The target is a bacterial DUF4258 domain-containing protein.

Target sequence: MRRWIVQDRHGNEIYLTEERWQHIQRRHDELEGRLDDLLDTLRHGLRTQEALEPQKYRYRRAYKDLQYGFNHIVVVVIFRYDETGAPNNFAITAWGAYIHSKE

Starting binder: NDELDIIMKQVRDYIKEFEKKYPNDPKQRKRVKEVVKKFEKVKKEALKSKKGNKEKYKEYIPQLKEIRSKFNEFLSELDAREELEKAEKKRKEQ

Predicted structure:
């Protein structure tokens, strides 16, 4: 099964499976054909930790020309370890967001 | 189709989908209800403005975009929860 692997700004390796990418596109048609932008969000986006679920991180990055007037992509990554103790970080979902920026 | 009509249809479609799939989660139900209330208020005001001054209704488009974005977030949270539950179930079956 195909997957994509990227490294974020902090040196963490993150993967996205093809099954997961197809699911994201079906749920969020604003991201159809935007795989490169999704991966770029993981590579360069602002990472923030979820307050109540410390394994979850959001990656956020601004984009022009998203459908429906969205101006950001948000990607959620789960940071886990496999049974050998090696990192196992994967993108679980993504969506187009509108953030009304004053800065 | 104008942009206001497109956004309103998208938000209605999200609400319908959420109502069909909505998990038994009182905290999330409350969050969704609050955003639905905000949508109905902004929708009412935007439609009133459209009847009067058509240029003025464009001032509501950013608010409707934020509401749509919030529904995208709600659906993505459900999707992430479902996928984590599947992964945990698969681990137990090993």

All structures and binding changes described here are computed predictions, and none has been checked by measurement.

The first step, D79R+E83R, ranks far worse than the starting design. Both positions lie on the binder's third helix, where D79 forms a hydrogen bond with the target's H23 and a salt bridge with its R27, while E83 pairs with the target's R20. The variant has no reliable placement on the target, probably because it trades attraction for repulsion beside those arginines.

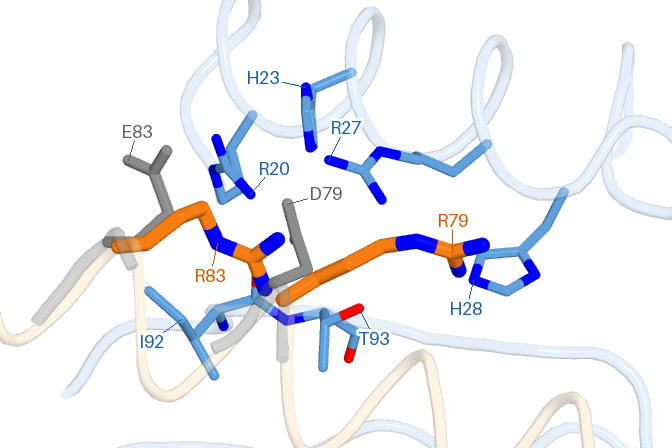
D79R+E83R laid onto the earlier pose near the target's R20, H23 and R27, with old side chains gray, new ones orange and target residues blue. Dashes in these pictures mark polar contacts in a single prediction; the description keeps to bonds found in a majority of the models.

With Q10I+R68F, predicted binding is essentially unchanged. On the first helix, I10 touches the target's Y68 just as Q10 did. On the third, F68 keeps the old arginine's contact with the target's F70 but gives up both packing and a backbone hydrogen bond with the target's Y68. This edge seems to tolerate hydrophobic replacements without rewarding them.

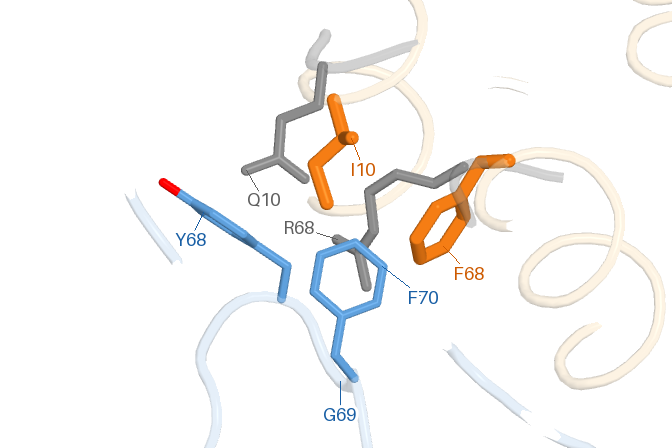
Q10I+R68F beside the target's Y68, G69 and F70.

P62W+K65T, on the third helix, is predicted to bind worse. Both new residues still meet the target's Y98, and position 65 trades the target's G69 for F70. But the pose shifts: the binder's E66 leaves the target's Y98 and H100, and its E73 approaches the target's similarly charged E50. Either mutation could be responsible.

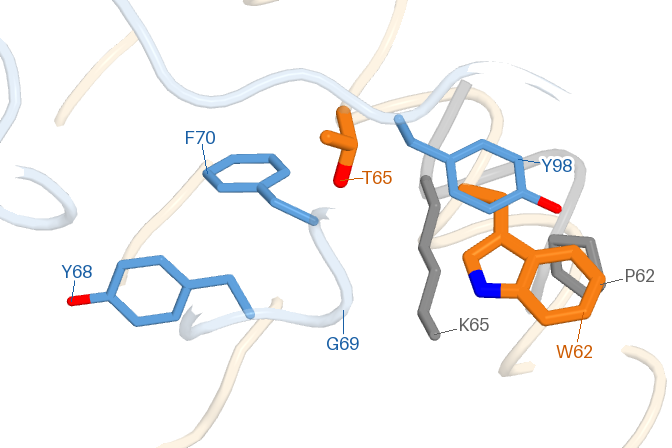
P62W+K65T with the target's Y68, G69, F70 and Y98.

Next, S76Y ranks far worse. The serine, midway along the third helix, hydrogen-bonds to the target's H28 and lies against its T93 and W95. With tyrosine there, the model cannot settle on a bound arrangement, which suggests the ring has nowhere to fit.

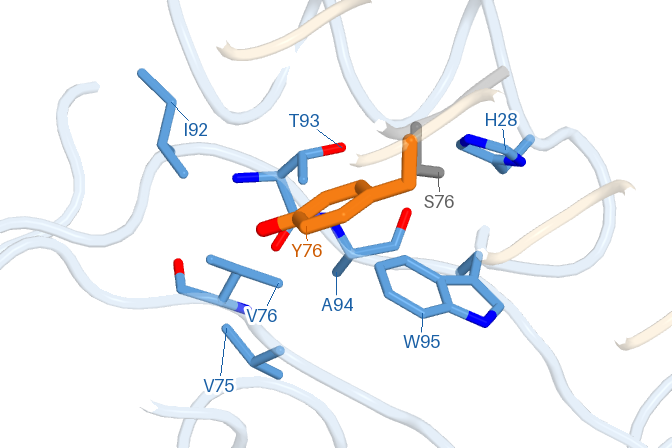
S76Y laid onto the earlier pose, by the target's H28, T93 and W95.

S76G ranks far better and becomes the running best. Glycine only grazes the target's H28, T93 and W95, but its neighbors find new partners: the binder's D79 hydrogen-bonds to H28 and T93, and its N72 moves from W95 to the target's F70. Removing the side chain may let the helix seat more comfortably, outweighing the lost serine hydrogen bond and glycine's usual cost to helix stability.

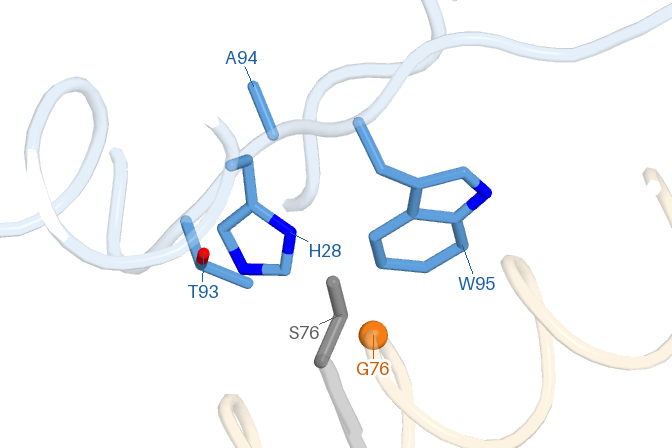
S76G facing the target's H28, T93 and W95.

On this glycine background, E66A+E83R sharply reduces predicted binding. The binder's E66 had rested against the target's Y98 and H100, while E83 touched its H23 and I92 and paired with R20. No dependable complex emerges. E83R has now appeared in two such variants, making the charge reversal beside R20 a suspect, though it is never tested alone.

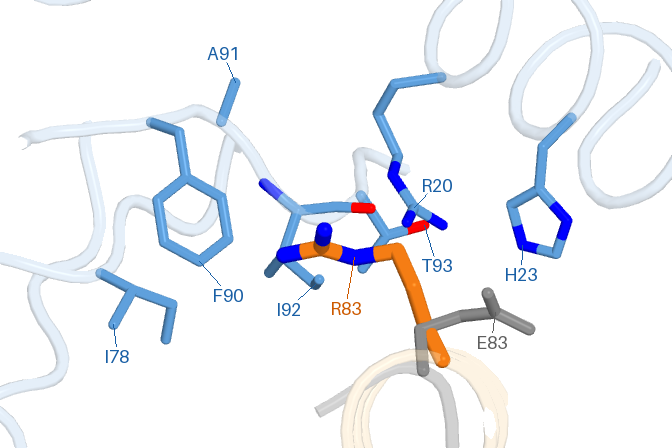
E83R laid onto the earlier pose, near the target's R20, H23 and I92.

R68I+E73R is predicted to bind far worse. The binder's I68 touches the target's F70 in place of hydrogen-bonding to the backbone of its Y68. R73 stays against the target's W95 but loses the glutamate's salt bridge to the target's R58. Since an earlier variant tolerated a hydrophobic residue at 68, the reversed charge at 73 is the likelier cause.

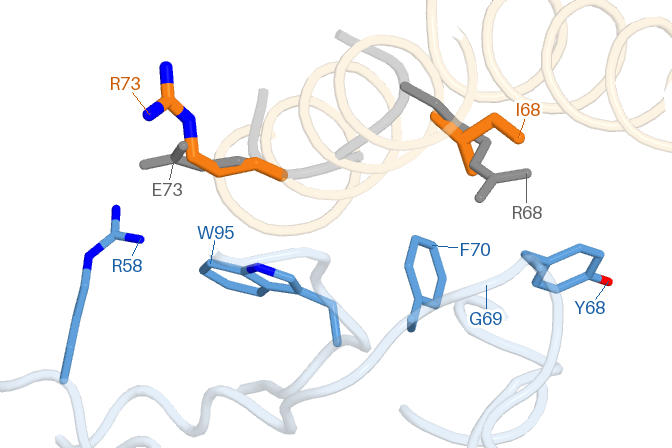
R68I+E73R with the target's R58, Y68, F70 and W95.

For E66T+G76N, the ranking is far worse. T66 hardly reaches the target's Y98 and H100, which the glutamate contacted. N76 presses against the target's W95, while the binder's S69 loses the target's A97 and its N72 loses E30 and F70. Refilling the space at 76 plausibly disturbs the helix's fit, although the threonine may contribute.

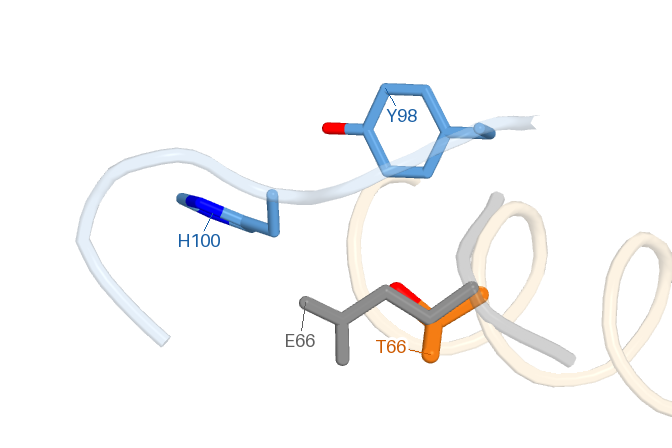
E66T near the target's Y98 and H100.

P26K+P62D improves predicted binding, and both mutations join S76G in the running best. Position 26, on the second helix, has no lasting target contact before or after. At 62, proline's contact with the target's H100 gives way to a hydrogen bond from aspartate to the target's Y98, and the binder's I6 now reaches the target's Y68. The new bond is an appealing explanation, but removing either proline could also affect the fold.

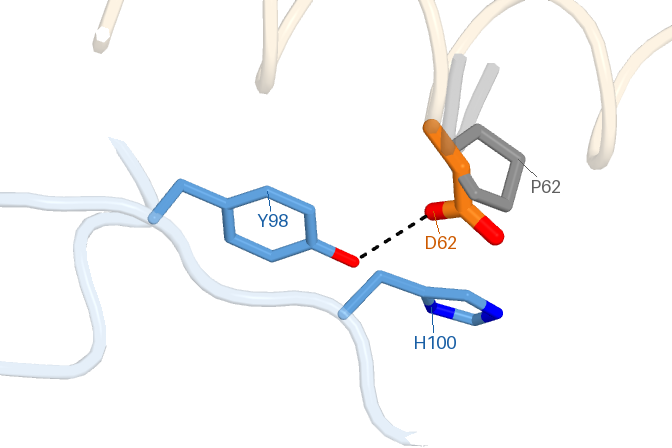
P62D beside the target's Y98 and H100.

K89I ranks about level with the running best and is left out. Neither lysine nor isoleucine at this spot, late in the third helix, makes steady contact with the target, which fits the lack of effect.

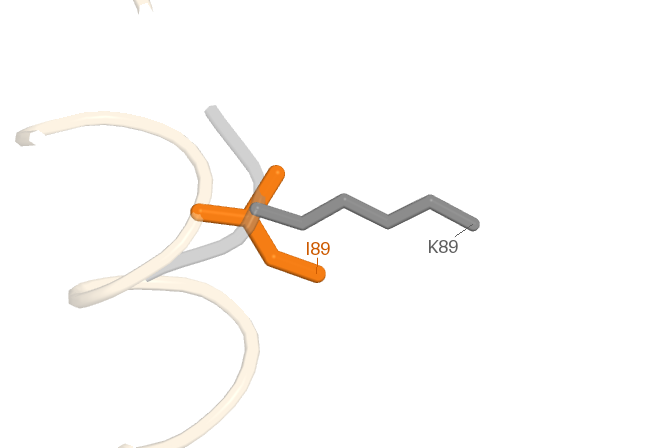
K89I, with no target residue close enough to be drawn.

The pair E73Q+K89I is predicted to bind worse. Because K89I alone makes no difference, E73Q is the probable cause. Glutamine is about the size of glutamate and still lies against the target's W95, but it cannot form the salt bridge with R58. Charge, and not just shape, appears to matter here.

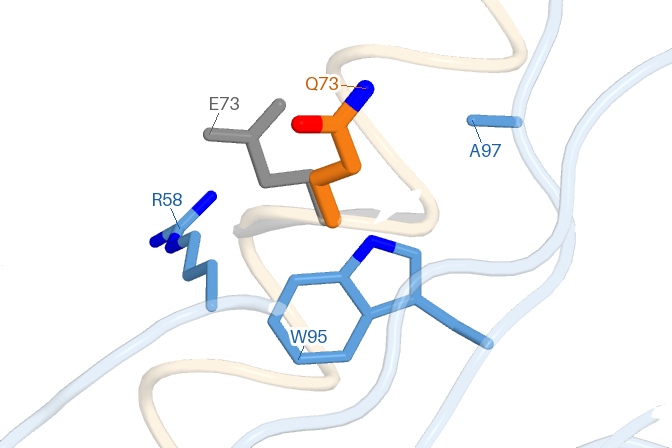
E73Q with the target's R58, W95 and A97.

S69D+L75F, both on the third helix, ranks far worse, and the binder's position becomes uncertain. Its S69 had nestled against the target's A97 and Y98, hydrogen-bonding to the Y98 backbone, whereas L75 only brushed the target's R27. A charged aspartate may suit that close backbone contact poorly, but the bulkier phenylalanine cannot be ruled out.

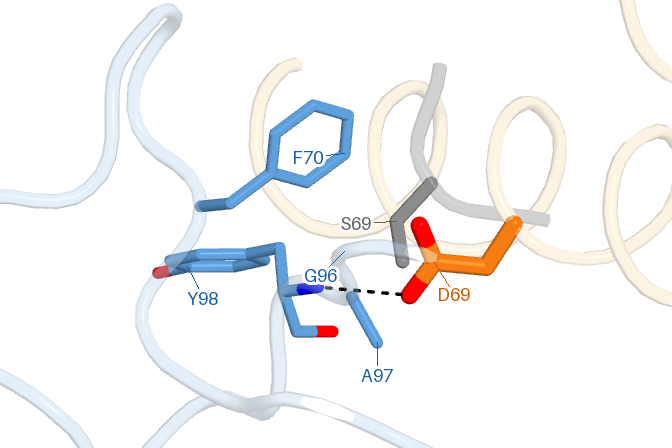
S69D by the target's G96, A97 and Y98.

E66I leaves predicted binding much as it was. Isoleucine leans on the target's Y98 as the glutamate does, so this contact apparently needs no negative charge.

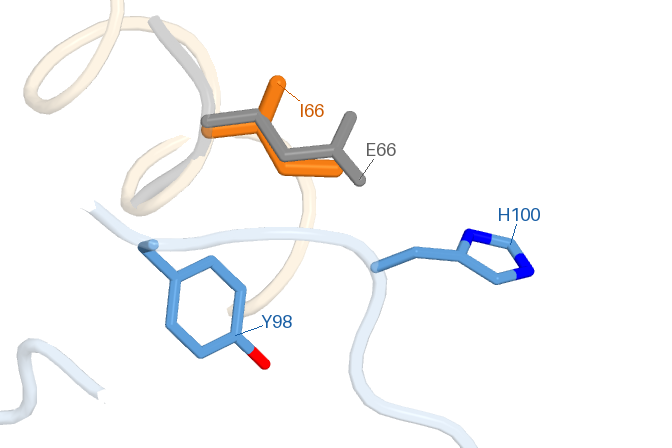
E66I next to the target's Y98 and H100.

With E73D+R91L, the ranking hardly moves. The shorter aspartate keeps the salt bridge to the target's R58 and adds a hydrogen bond to W95, consistent with either acid serving here. Near the binder's C-terminus, L91 removes a positive charge from beside the target's R80 but scarcely contacts it. The pair is not carried forward.

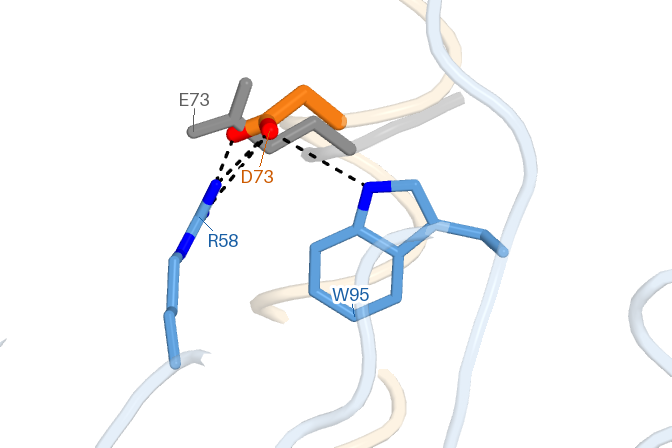
E73D with the target's R58 and W95.

Predicted binding is reduced by E66P+D79E. P66 still touches the target's Y98. The longer E79 hydrogen-bonds to the target's H28 and T93, but loses the aspartate's hydrogen bond to H23 and salt bridge to R27. The binder's D62 also loses its bond to Y98. Either a poorer fit at 79 or a proline distorting the helix could explain the drop.

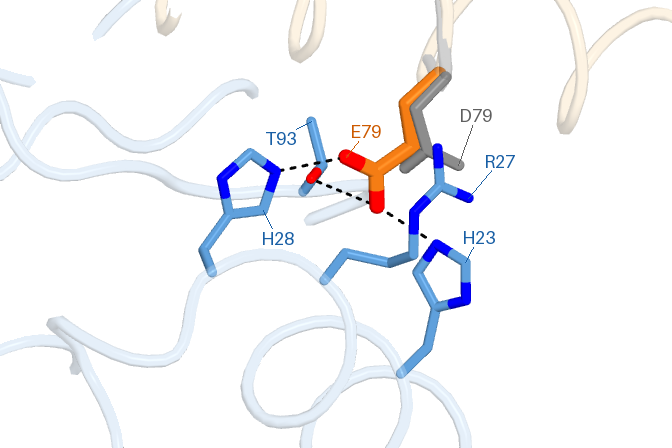
D79E among the target's H23, R27, H28 and T93.

L75Q+G76V ranks far worse, with no trustworthy docked structure. The binder's L75 only skimmed the target's R27, while G76 left room over its H28, T93 and W95. Q75 may play a part, but a branched valine crowding that space would fit the pattern seen with tyrosine and asparagine.

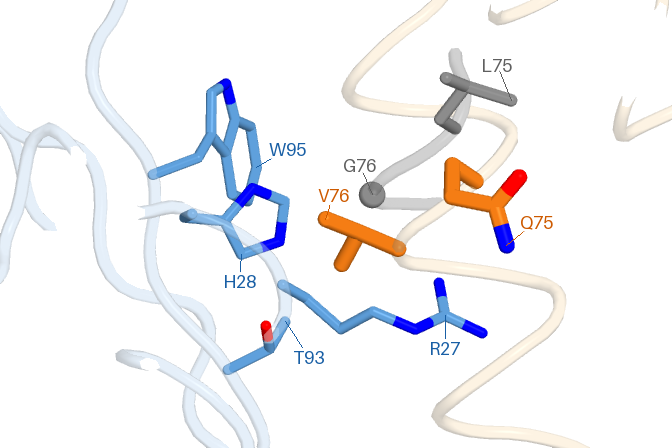
L75Q+G76V near the target's R27, H28, T93 and W95.

E66R is predicted to bind about as well as the running best. Arginine keeps the contact with the target's Y98 and adds packing and a hydrogen bond with H100. The contacts do not explain why this brings no gain, but the position evidently accepts either charge.

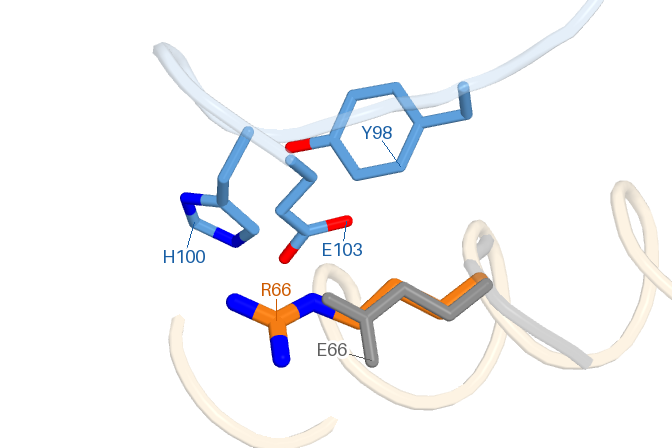
E66R with the target's Y98, H100 and E103.

Back on the first helix, E17W makes no clear difference to predicted binding. A salt bridge to the target's R27 becomes a contact between tryptophan and that arginine, and the binder's K21 is no longer close to R27's positive charge. These gains and losses may simply cancel.

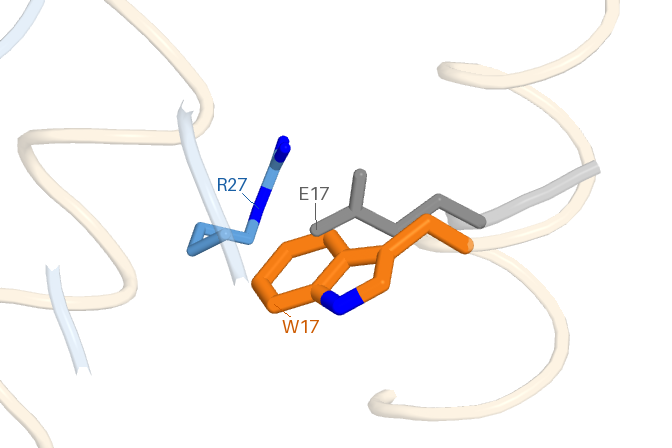
E17W beside the target's R27.

A87R+K89I ranks better, and both mutations are kept. Alanine at 87 made no steady contact, but arginine reaches from the third helix to the target's F90, despite coming near its positively charged R20. The binder's A80 also regains the target's I92. I89 still has no steady partner and was neutral alone, so the improvement probably comes from A87R extending the interface.

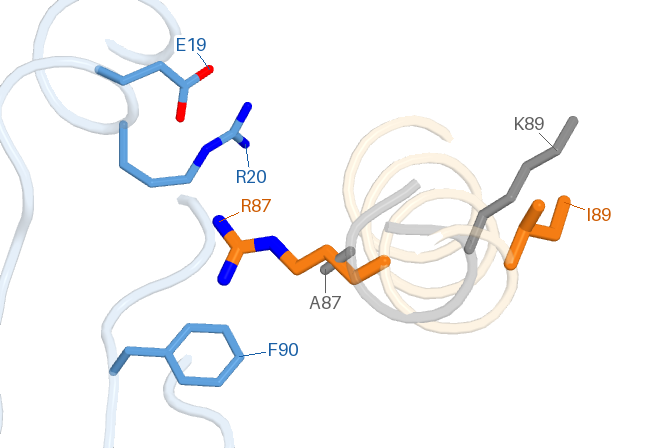
A87R+K89I with the target's E19, R20 and F90.

This is the best design overall. It carries P26K+P62D+S76G+A87R+K89I, has a confidently modelled interface and ranks far better than the start.

Final binder: NDELDIIMKQVRDYIKEFEKKYPNDKKQRKRVKEVVKKFEKVKKEALKSKKGNKEKYKEYIDQLKEIRSKFNEFLGELDAREELEKREIKRKEQ

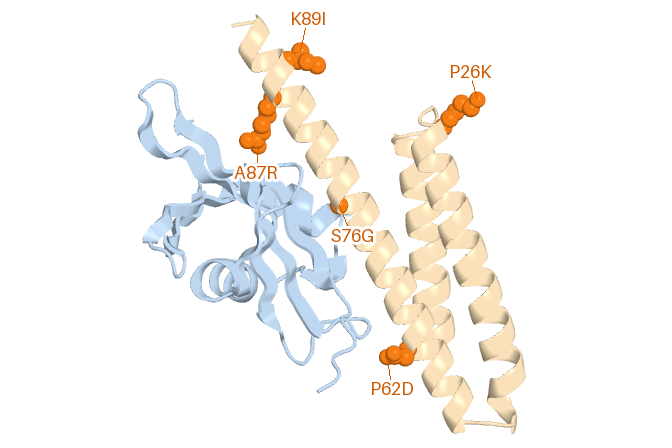
The final complex, with the target pale blue, the binder pale orange and side chains that differ from the start as orange spheres.

The predictions favor a long helix lying across the target, with glycine at binder position 76 over the target's H28, T93 and W95. Serine there ranks far below glycine, and so does every variant with something larger. Nearby, the binder's S69 and N72 hydrogen-bond to the target's backbone, so modest polar side chains look appropriate, though neither is tested alone.

The favored designs also meet the target's arginines with acids: glutamate or aspartate at binder position 73 for R58, aspartate at 79 for R27, and glutamate at 83 for R20. The binder's E77, never varied, adds salt bridges to the target's K56 and R58. Toward the helix ends, the better-ranked designs use aspartate at 62 to hydrogen-bond with the target's Y98 and H100, and a long arginine at 87 to reach its F90.

Binder positions 10, 17, 66, 68, 89 and 91 tolerate at least some substitution. The predictions argue against bulk at 76, losing the negative charge at 73 and, less certainly, arginine at 79 or 83, aspartate at 69 or proline in the middle of the binding helix.